Biochemist: How does the starting antibody Fv sit on its target, a RES family NAD+ phosphorylase from Planctomycetota?

Target: MLTPQAFSGTTYRSCTPSYATETDLVTGEGSKLHGARWNPKGIDVVYAADSPETAMAESLAHYRYFSIPVQSAMPRVFVAIALKLKCVVDLRESKVRQRLHVSNDTMITIDWRNEVKAGVLPVTQAIGQAAFAAGVEGIIVPSAAQSDGFNMLVFPASLKKGSKIQVLNADSLGSP

Starting design: VH: EVQLVESGGGLVQPKGSLKLSCAASGFTLKYYQMNWVRQAPGKGLEWVARIKTKASSYVTYYADSVKDRFTISRDDSQSMLYLQMNNLKTEDTAMYYCVRENGEYWGQGTSVTVSS VL: DIQMTQSPASLSASVGETVTITCRASGNVYLMLAWFQQKQGKSPQLLVYNADWLQDGVPSRFSGSGSGTQYSLKINSLQPEDFGSYYCQHNYKNVSTFGGGTKLEIK

Backbone model:
Amino acid sequence: MLTPQAFSGTTYRSCTPSYATETDLVTGEGSKLHGARWNPKGIDVVYAADSPETAMAESLAHYRYFSIPVQSAMPRVFVAIALKLKCVVDLRESKVRQRLHVSNDTMITIDWRNEVKAGVLPVTQAIGQAAFAAGVEGIIVPSAAQSDGFNMLVFPASLKKGSKIQVLNADSLGSP
Amino acid sequence: EVQLVESGGGLVQPKGSLKLSCAASGFTLKYYQMNWVRQAPGKGLEWVARIKTKASSYVTYYADSVKDRFTISRDDSQSMLYLQMNNLKTEDTAMYYCVRENGEYWGQGTSVTVSS
Amino acid sequence: DIQMTQSPASLSASVGETVTITCRASGNVYLMLAWFQQKQGKSPQLLVYNADWLQDGVPSRFSGSGSGTQYSLKINSLQPEDFGSYYCQHNYKNVSTFGGGTKLEIK
Repeated sequence: MLTPQAFSGTTYRSCTPSYATETDLVTGEGSKLHGARWNPKGIDVVYAADSPETAMAESLAHYRYFSIPVQSAMPRVFVAIALKLKCVVDLRESKVRQRLHVSNDTMITIDWRNEVKAGVLPVTQAIGQAAFAAGVEGIIVPSAAQSDGFNMLVFPASLKKGSKIQVLNADSLGSP
Repeated sequence: EVQLVESGGGLVQPKGSLKLSCAASGFTLKYYQMNWVRQAPGKGLEWVARIKTKASSYVTYYADSVKDRFTISRDDSQSMLYLQMNNLKTEDTAMYYCVRENGEYWGQGTSVTVSS
Repeated sequence: DIQMTQSPASLSASVGETVTITCRASGNVYLMLAWFQQKQGKSPQLLVYNADWLQDGVPSRFSGSGSGTQYSLKINSLQPEDFGSYYCQHNYKNVSTFGGGTKLEIK
């Protein structure tokens, strides 16, 4: 595939208080059960944003897609998740996108939910599935909801010896 | 390889102005928040300012000692970080470092001397 | 703003000794605490981040610990290259603060 690289940094999730201590913070169980933009059902993937602002935008975009009032998204708790990963593929790099035959526009505009509904495997899910099968620990993808934001997608089942994932604070953290 | 190279330091009189630059290479600047940190001769480290990414609306933060006198800015297309320093005081005399996000990379620093 | 009180301000030790440097924060910094080493005439270098995560390339004789408001850096079996200045820094919320520093000198 592509040459993987290391990643070390703090990432963020935005959730309602009822989910702040639940199992999905570092396990990926929610995305496994329902699928998400970058994974079909059946793969544990933790989605974590580059900033609290990106995490909020991703959450609100979900509500907008389903026409749910944003008041229903509130209140929000921000969870800081520290990561140290050895084997990450970065789709923000143009050479990576060229190798995968996917455009930045496709990655952020694809209506993956409608494609799944129609029985089609979205190209984003195909890429996530291939990355998991290749044994990489994560992929960096552009945020569809926040300009120049990104998500780190972590595959917990693929974590290597010495790699780390740690929740720092479930309370509102402000900025990183 | 990641490199941060500061420039623009020098000798300046009190109440004067100076603009520092930091050229970034070996990584994509726009994905990282950036900092300036300074060290007066013989003294410890002092965090000066931070600028976040475009995804965080380029929000800036300053130490109280420099607030309203210094302005941090960035040009992601040119991989440059800046510090505009106005109304300089003798206590601003220091080595100024460009620092990536969490301190994992530091430049070699540029020296600023404020003296009458 | 959260203030960092670092102690001791200076420390003399011999090669082979074990030393501990501490930082106390005026409020909870939630493990968002880093340690830096600065050798004379050089830029600081990151040793430990997130309280106890060792930066790549840093010898395992360095270790961090702590939580809440109290944090420590331990250096086992000091080597000649370990002498210099050490700083803690918090990165909690919008403003960052360094400790006052510890100068580690050879006895």

Structural biologist: It has no reliably predicted placement. All the structures and binding outcomes we discuss come from computation, not experiment. Numbering runs sequentially along each chain, without an antibody scheme.

Biochemist: What does VL L31I, in CDR-L1, do?

Structural biologist: It is predicted to be deleterious. Isoleucine branches closer to the backbone, but neither design docks convincingly, so no contacts explain the result. We keep leucine.

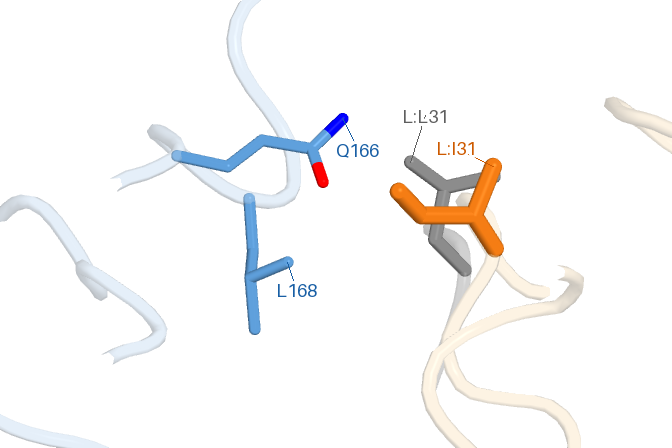
VL L31I near target Gln166 and Leu168, with the old side chain gray, the new one orange and target residues blue. The close-ups each come from a single predicted structure, whose polar contacts are dashed; a bond that most other predictions lack is treated as absent in the text.

Biochemist: And VH K52L in CDR-H2, together with VL L31W in CDR-L1 and VL N50F in CDR-L2?

Structural biologist: The calculation disfavors the trio, so the starting design stays. These hydrophobic replacements leave the placement uncertain, and no single swap can be blamed.

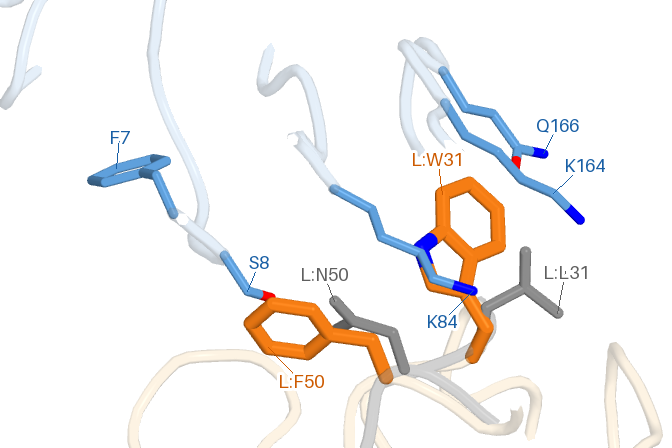
VL L31W and N50F, with the old binder laid onto the new pose, near target Phe7, Ser8, Lys84, Lys164 and Gln166.

Biochemist: What about VH E104Q, in CDR-H3?

Structural biologist: It is predicted to improve binding greatly, and this becomes the working design. The Fv now has a credible pose, although VH Gln104 makes no persistent target contact. Removing a negative charge may help the loop's conformation or the overall electrostatics, but that is inference.

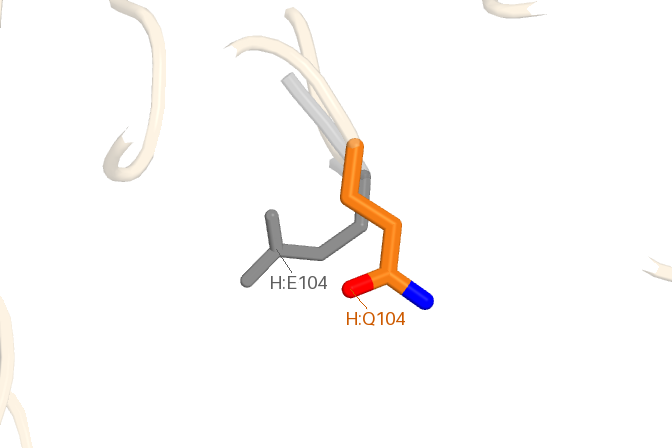
VH E104Q, with no target residue close enough to draw.

Biochemist: How does VH A55S, in CDR-H2, fare?

Structural biologist: It is predicted to be beneficial and is carried forward. Serine retains alanine's backbone hydrogen bond to target Gln146 and adds a hydrogen bond to target Asp50. A hydroxyl suits a carboxylate partner, which may outweigh the loss of a salt bridge between VH Lys30 and target Asp148.

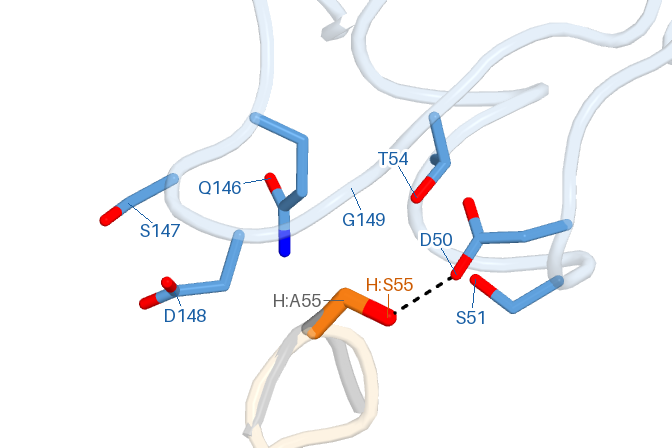
VH A55S among target Asp50, Gln146, Asp148 and their neighbors.

Biochemist: What happens with the framework swap VL Y49N?

Structural biologist: That variant is expected to be a much weaker binder, so tyrosine stays. VL Tyr49 hydrogen-bonds to target Ser8, whereas asparagine holds no lasting contact. Its amide can form hydrogen bonds but probably cannot reach that far.

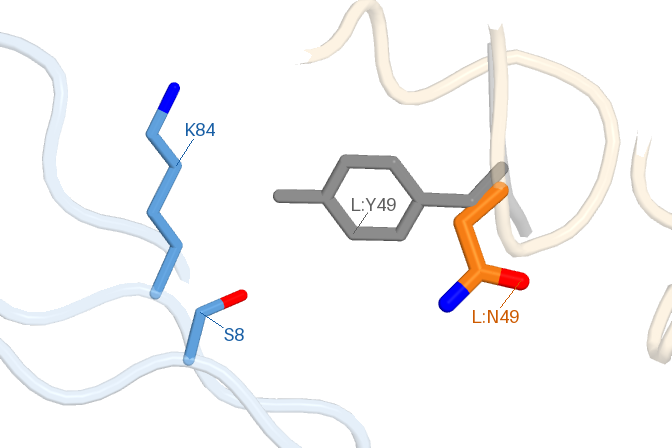
VL Y49N beside target Ser8 and Lys84.

Biochemist: And VL Y30D, in CDR-L1?

Structural biologist: This step is predicted to be neutral, leaving the working design unchanged. Tyrosine rests against target Asn169, Asp171 and Ser172. Aspartate still meets Asn169 and hydrogen-bonds to Ser172, so the polar bond seems to offset the lost aromatic surface.

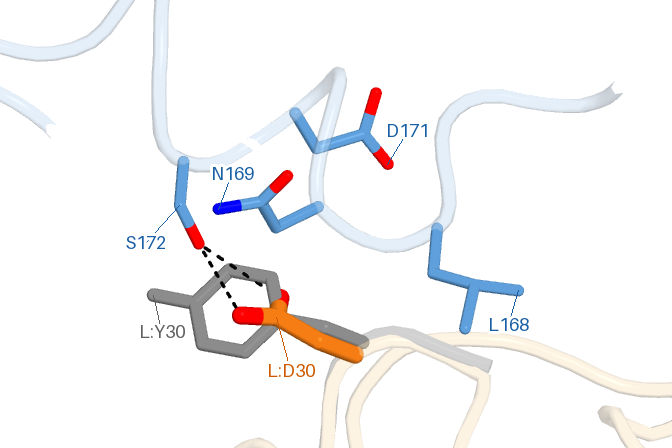
VL Y30D with target Leu168, Asn169, Asp171 and Ser172.

Biochemist: What does VH K54M do in CDR-H2?

Structural biologist: The prediction is again neutral, and lysine stays. VH Lys54 lies against target Asp148 and forms a salt bridge with it. Methionine preserves only the packing, but VH Lys30 regains its bridge to Asp148, plausibly compensating.

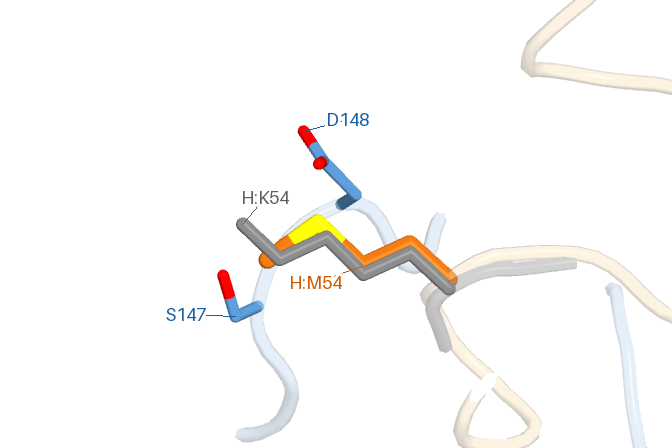
VH K54M next to target Ser147 and Asp148.

Biochemist: And VH K54Y at the same position?

Structural biologist: It is strongly disfavored by the calculation and is dropped. Where lysine engages target Asp148, tyrosine leaves the Fv without a dependable pose. Since methionine is tolerated, I suspect the rigid, bulky ring more than the missing charge.

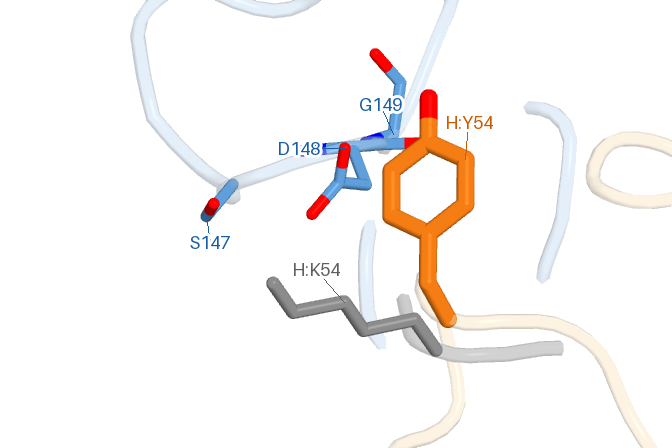
VH K54Y, laid onto the earlier design's pose, near target Ser147, Asp148 and Gly149.

Biochemist: What about VH S55G?

Structural biologist: It is predicted to impair binding severely, so we keep serine, with its bonds to target Asp50 and Gln146. The glycine variant cannot be placed reliably. Alanine also lacks the hydroxyl yet supports a pose, so extra loop flexibility may contribute.

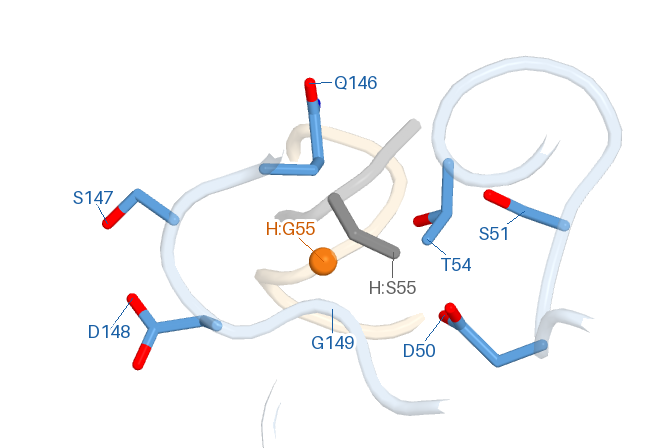
VH S55G with target Asp50, Gln146 and nearby residues.

Biochemist: What comes of combining VH K30R in CDR-H1, VL Y30D in CDR-L1 and VL D52S in CDR-L2?

Structural biologist: The combination is favored by the calculation, and all three enter the working design. VH Lys30 only grazes target Asp148, while arginine forms a salt bridge to it. VL Asp30 again trades tyrosine's broader packing for contact with target Asn169 and a hydrogen bond to Ser172. Neither residue at VL position 52 consistently touches the target.

Meanwhile, VH Lys54 loses its bridge to target Asp148, and VH Tyr31 loses contact with target Phe150. Arginine's reach is a tempting explanation, since VL Y30D alone looks neutral, but no variant separates it from the other swaps.

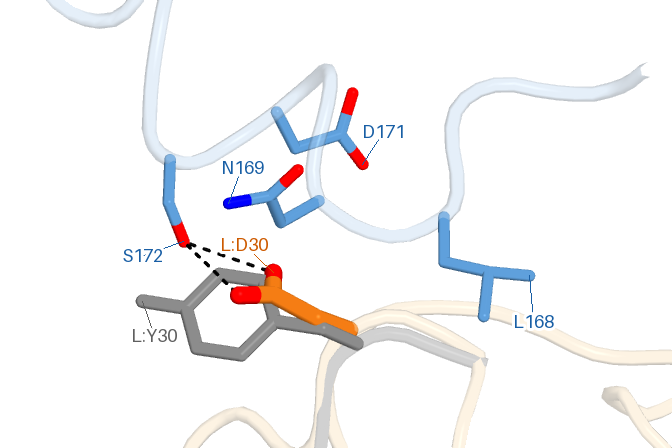
VL Y30D, one of this step's swaps, with target Leu168, Asn169, Asp171 and Ser172.

Biochemist: How about VL Q55E, in CDR-L2?

Structural biologist: It is predicted to be neutral and is not adopted. Neither side chain engages the target steadily, so the added charge apparently matters little here.

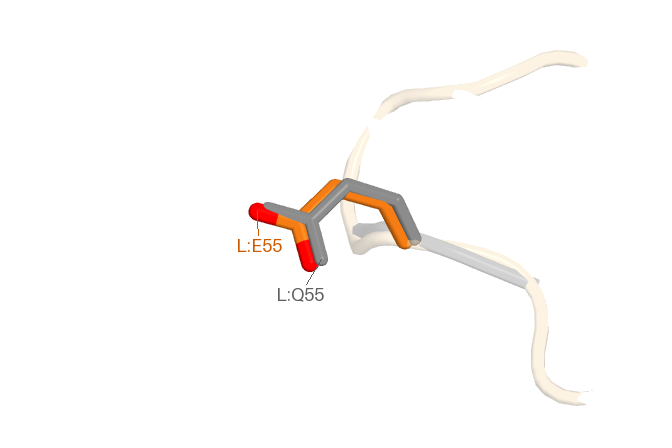
VL Q55E, with no target residue near enough to show.

Biochemist: And VH S56K, in CDR-H2?

Structural biologist: A far weaker binder is expected, so serine remains. VH Ser56 hydrogen-bonds to Glu53 in a target helix, and with lysine the docking becomes uncertain. Lysine might seem a natural partner for glutamate, but it is probably too long for this spot.

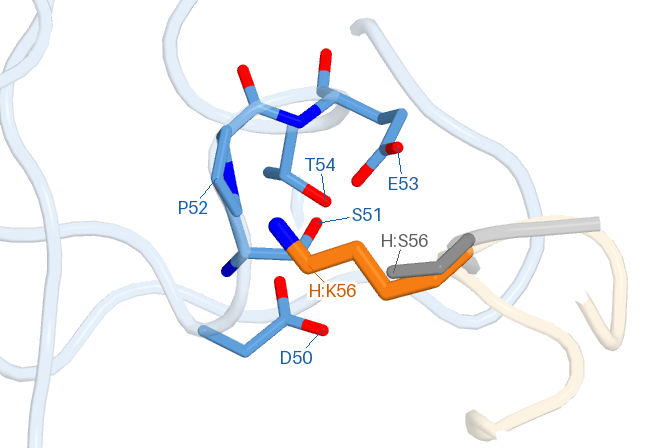
VH S56K, laid onto the earlier design's pose, beside target Asp50 through Thr54.

Biochemist: What does VL W53L do in CDR-L2?

Structural biologist: It is predicted to be highly deleterious, and we retain tryptophan. VL Trp53 spreads across the target's strand residues Ala82, Leu83, Lys84, Lys164 and Gln166, and hydrogen-bonds to Gln166. Leucine offers neither the broad ring nor a side-chain donor, which likely explains why no trustworthy pose emerges.

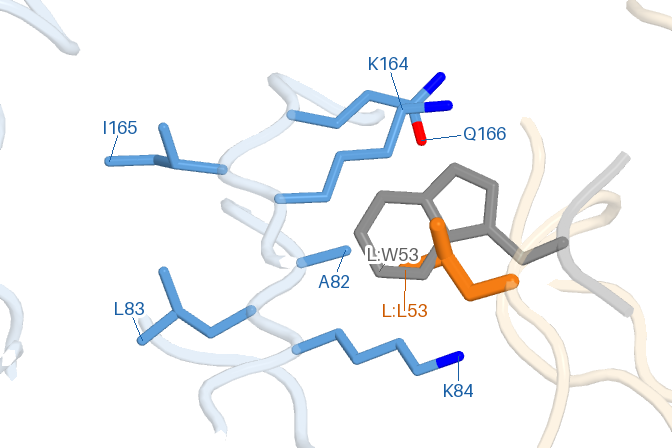
VL W53L with target Ala82 through Lys84 and Lys164 through Gln166.

Biochemist: And VL L31F?

Structural biologist: The calculation disfavors it, so leucine stays. VL Leu31 nestles against target Leu168, which phenylalanine hardly brushes. Neighboring VL Asp30 also switches its hydrogen bond from target Ser172 to Asn169. Shape appears to matter here beyond hydrophobicity.

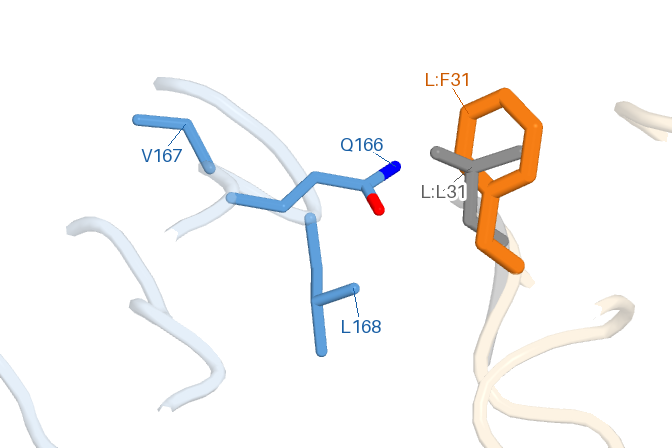
VL L31F near target Gln166, Val167 and Leu168.

Biochemist: What about VH S55N?

Structural biologist: It is predicted to impair binding greatly and is set aside. Asparagine keeps the hydrogen bond to target Asp50 but loses the backbone bond to Gln146. It also presses against target Asp148 and Gly149, and VH Lys54 regains its bridge to Asp148. Those additions do not rescue it, perhaps because the larger side chain displaces the loop.

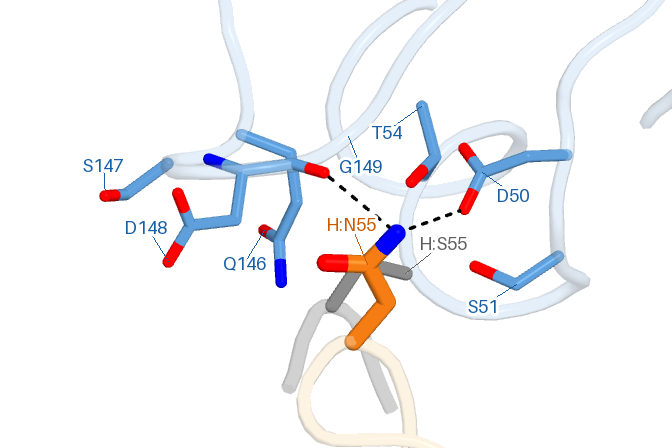
VH S55N among target Asp50, Gln146, Asp148 and Gly149.

Biochemist: Which design comes out best overall?

Structural biologist: The one carrying VH K30R, A55S and E104Q with VL Y30D and D52S. It has a confidently modelled interface and is expected to be a much stronger binder than the start.

Final design: VH: EVQLVESGGGLVQPKGSLKLSCAASGFTLRYYQMNWVRQAPGKGLEWVARIKTKSSSYVTYYADSVKDRFTISRDDSQSMLYLQMNNLKTEDTAMYYCVRENGQYWGQGTSVTVSS VL: DIQMTQSPASLSASVGETVTITCRASGNVDLMLAWFQQKQGKSPQLLVYNASWLQDGVPSRFSGSGSGTQYSLKINSLQPEDFGSYYCQHNYKNVSTFGGGTKLEIK

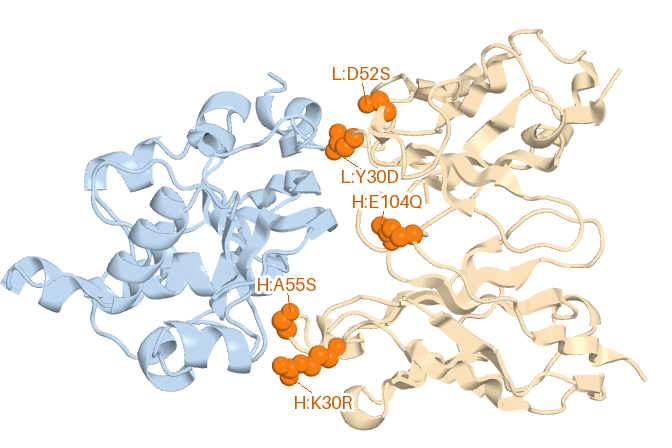
The whole final complex, with the target pale blue, the binder pale orange and side chains that differ from the start as orange spheres.

Biochemist: So what does this target want from a binder?

Structural biologist: On VL, the predictions favor a broad aromatic, Trp53, across the target's strands, and a long hydrogen-bonding Tyr49 reaching target Ser8. VL Leu31 supplies an aliphatic fit to target Leu168, joined by VL Met32 and Asn50. VL Asp56 pairs with target Lys84, though no swap tests that, and VL position 30 accepts tyrosine or aspartate.

On VH, they favor small hydroxyl side chains, Ser55 and Ser56, facing target Asp50 and Glu53. They also suggest a positive partner for target Asp148, here VH Arg30, a flexible side chain at VH position 54, and uncharged glutamine at VH position 104, outside the direct contacts.

The changes to avoid, by these predictions, are a ring at VH 54, glycine or asparagine at VH 55, lysine at VH 56, phenylalanine at VL 31, and smaller replacements for VL Tyr49 or Trp53.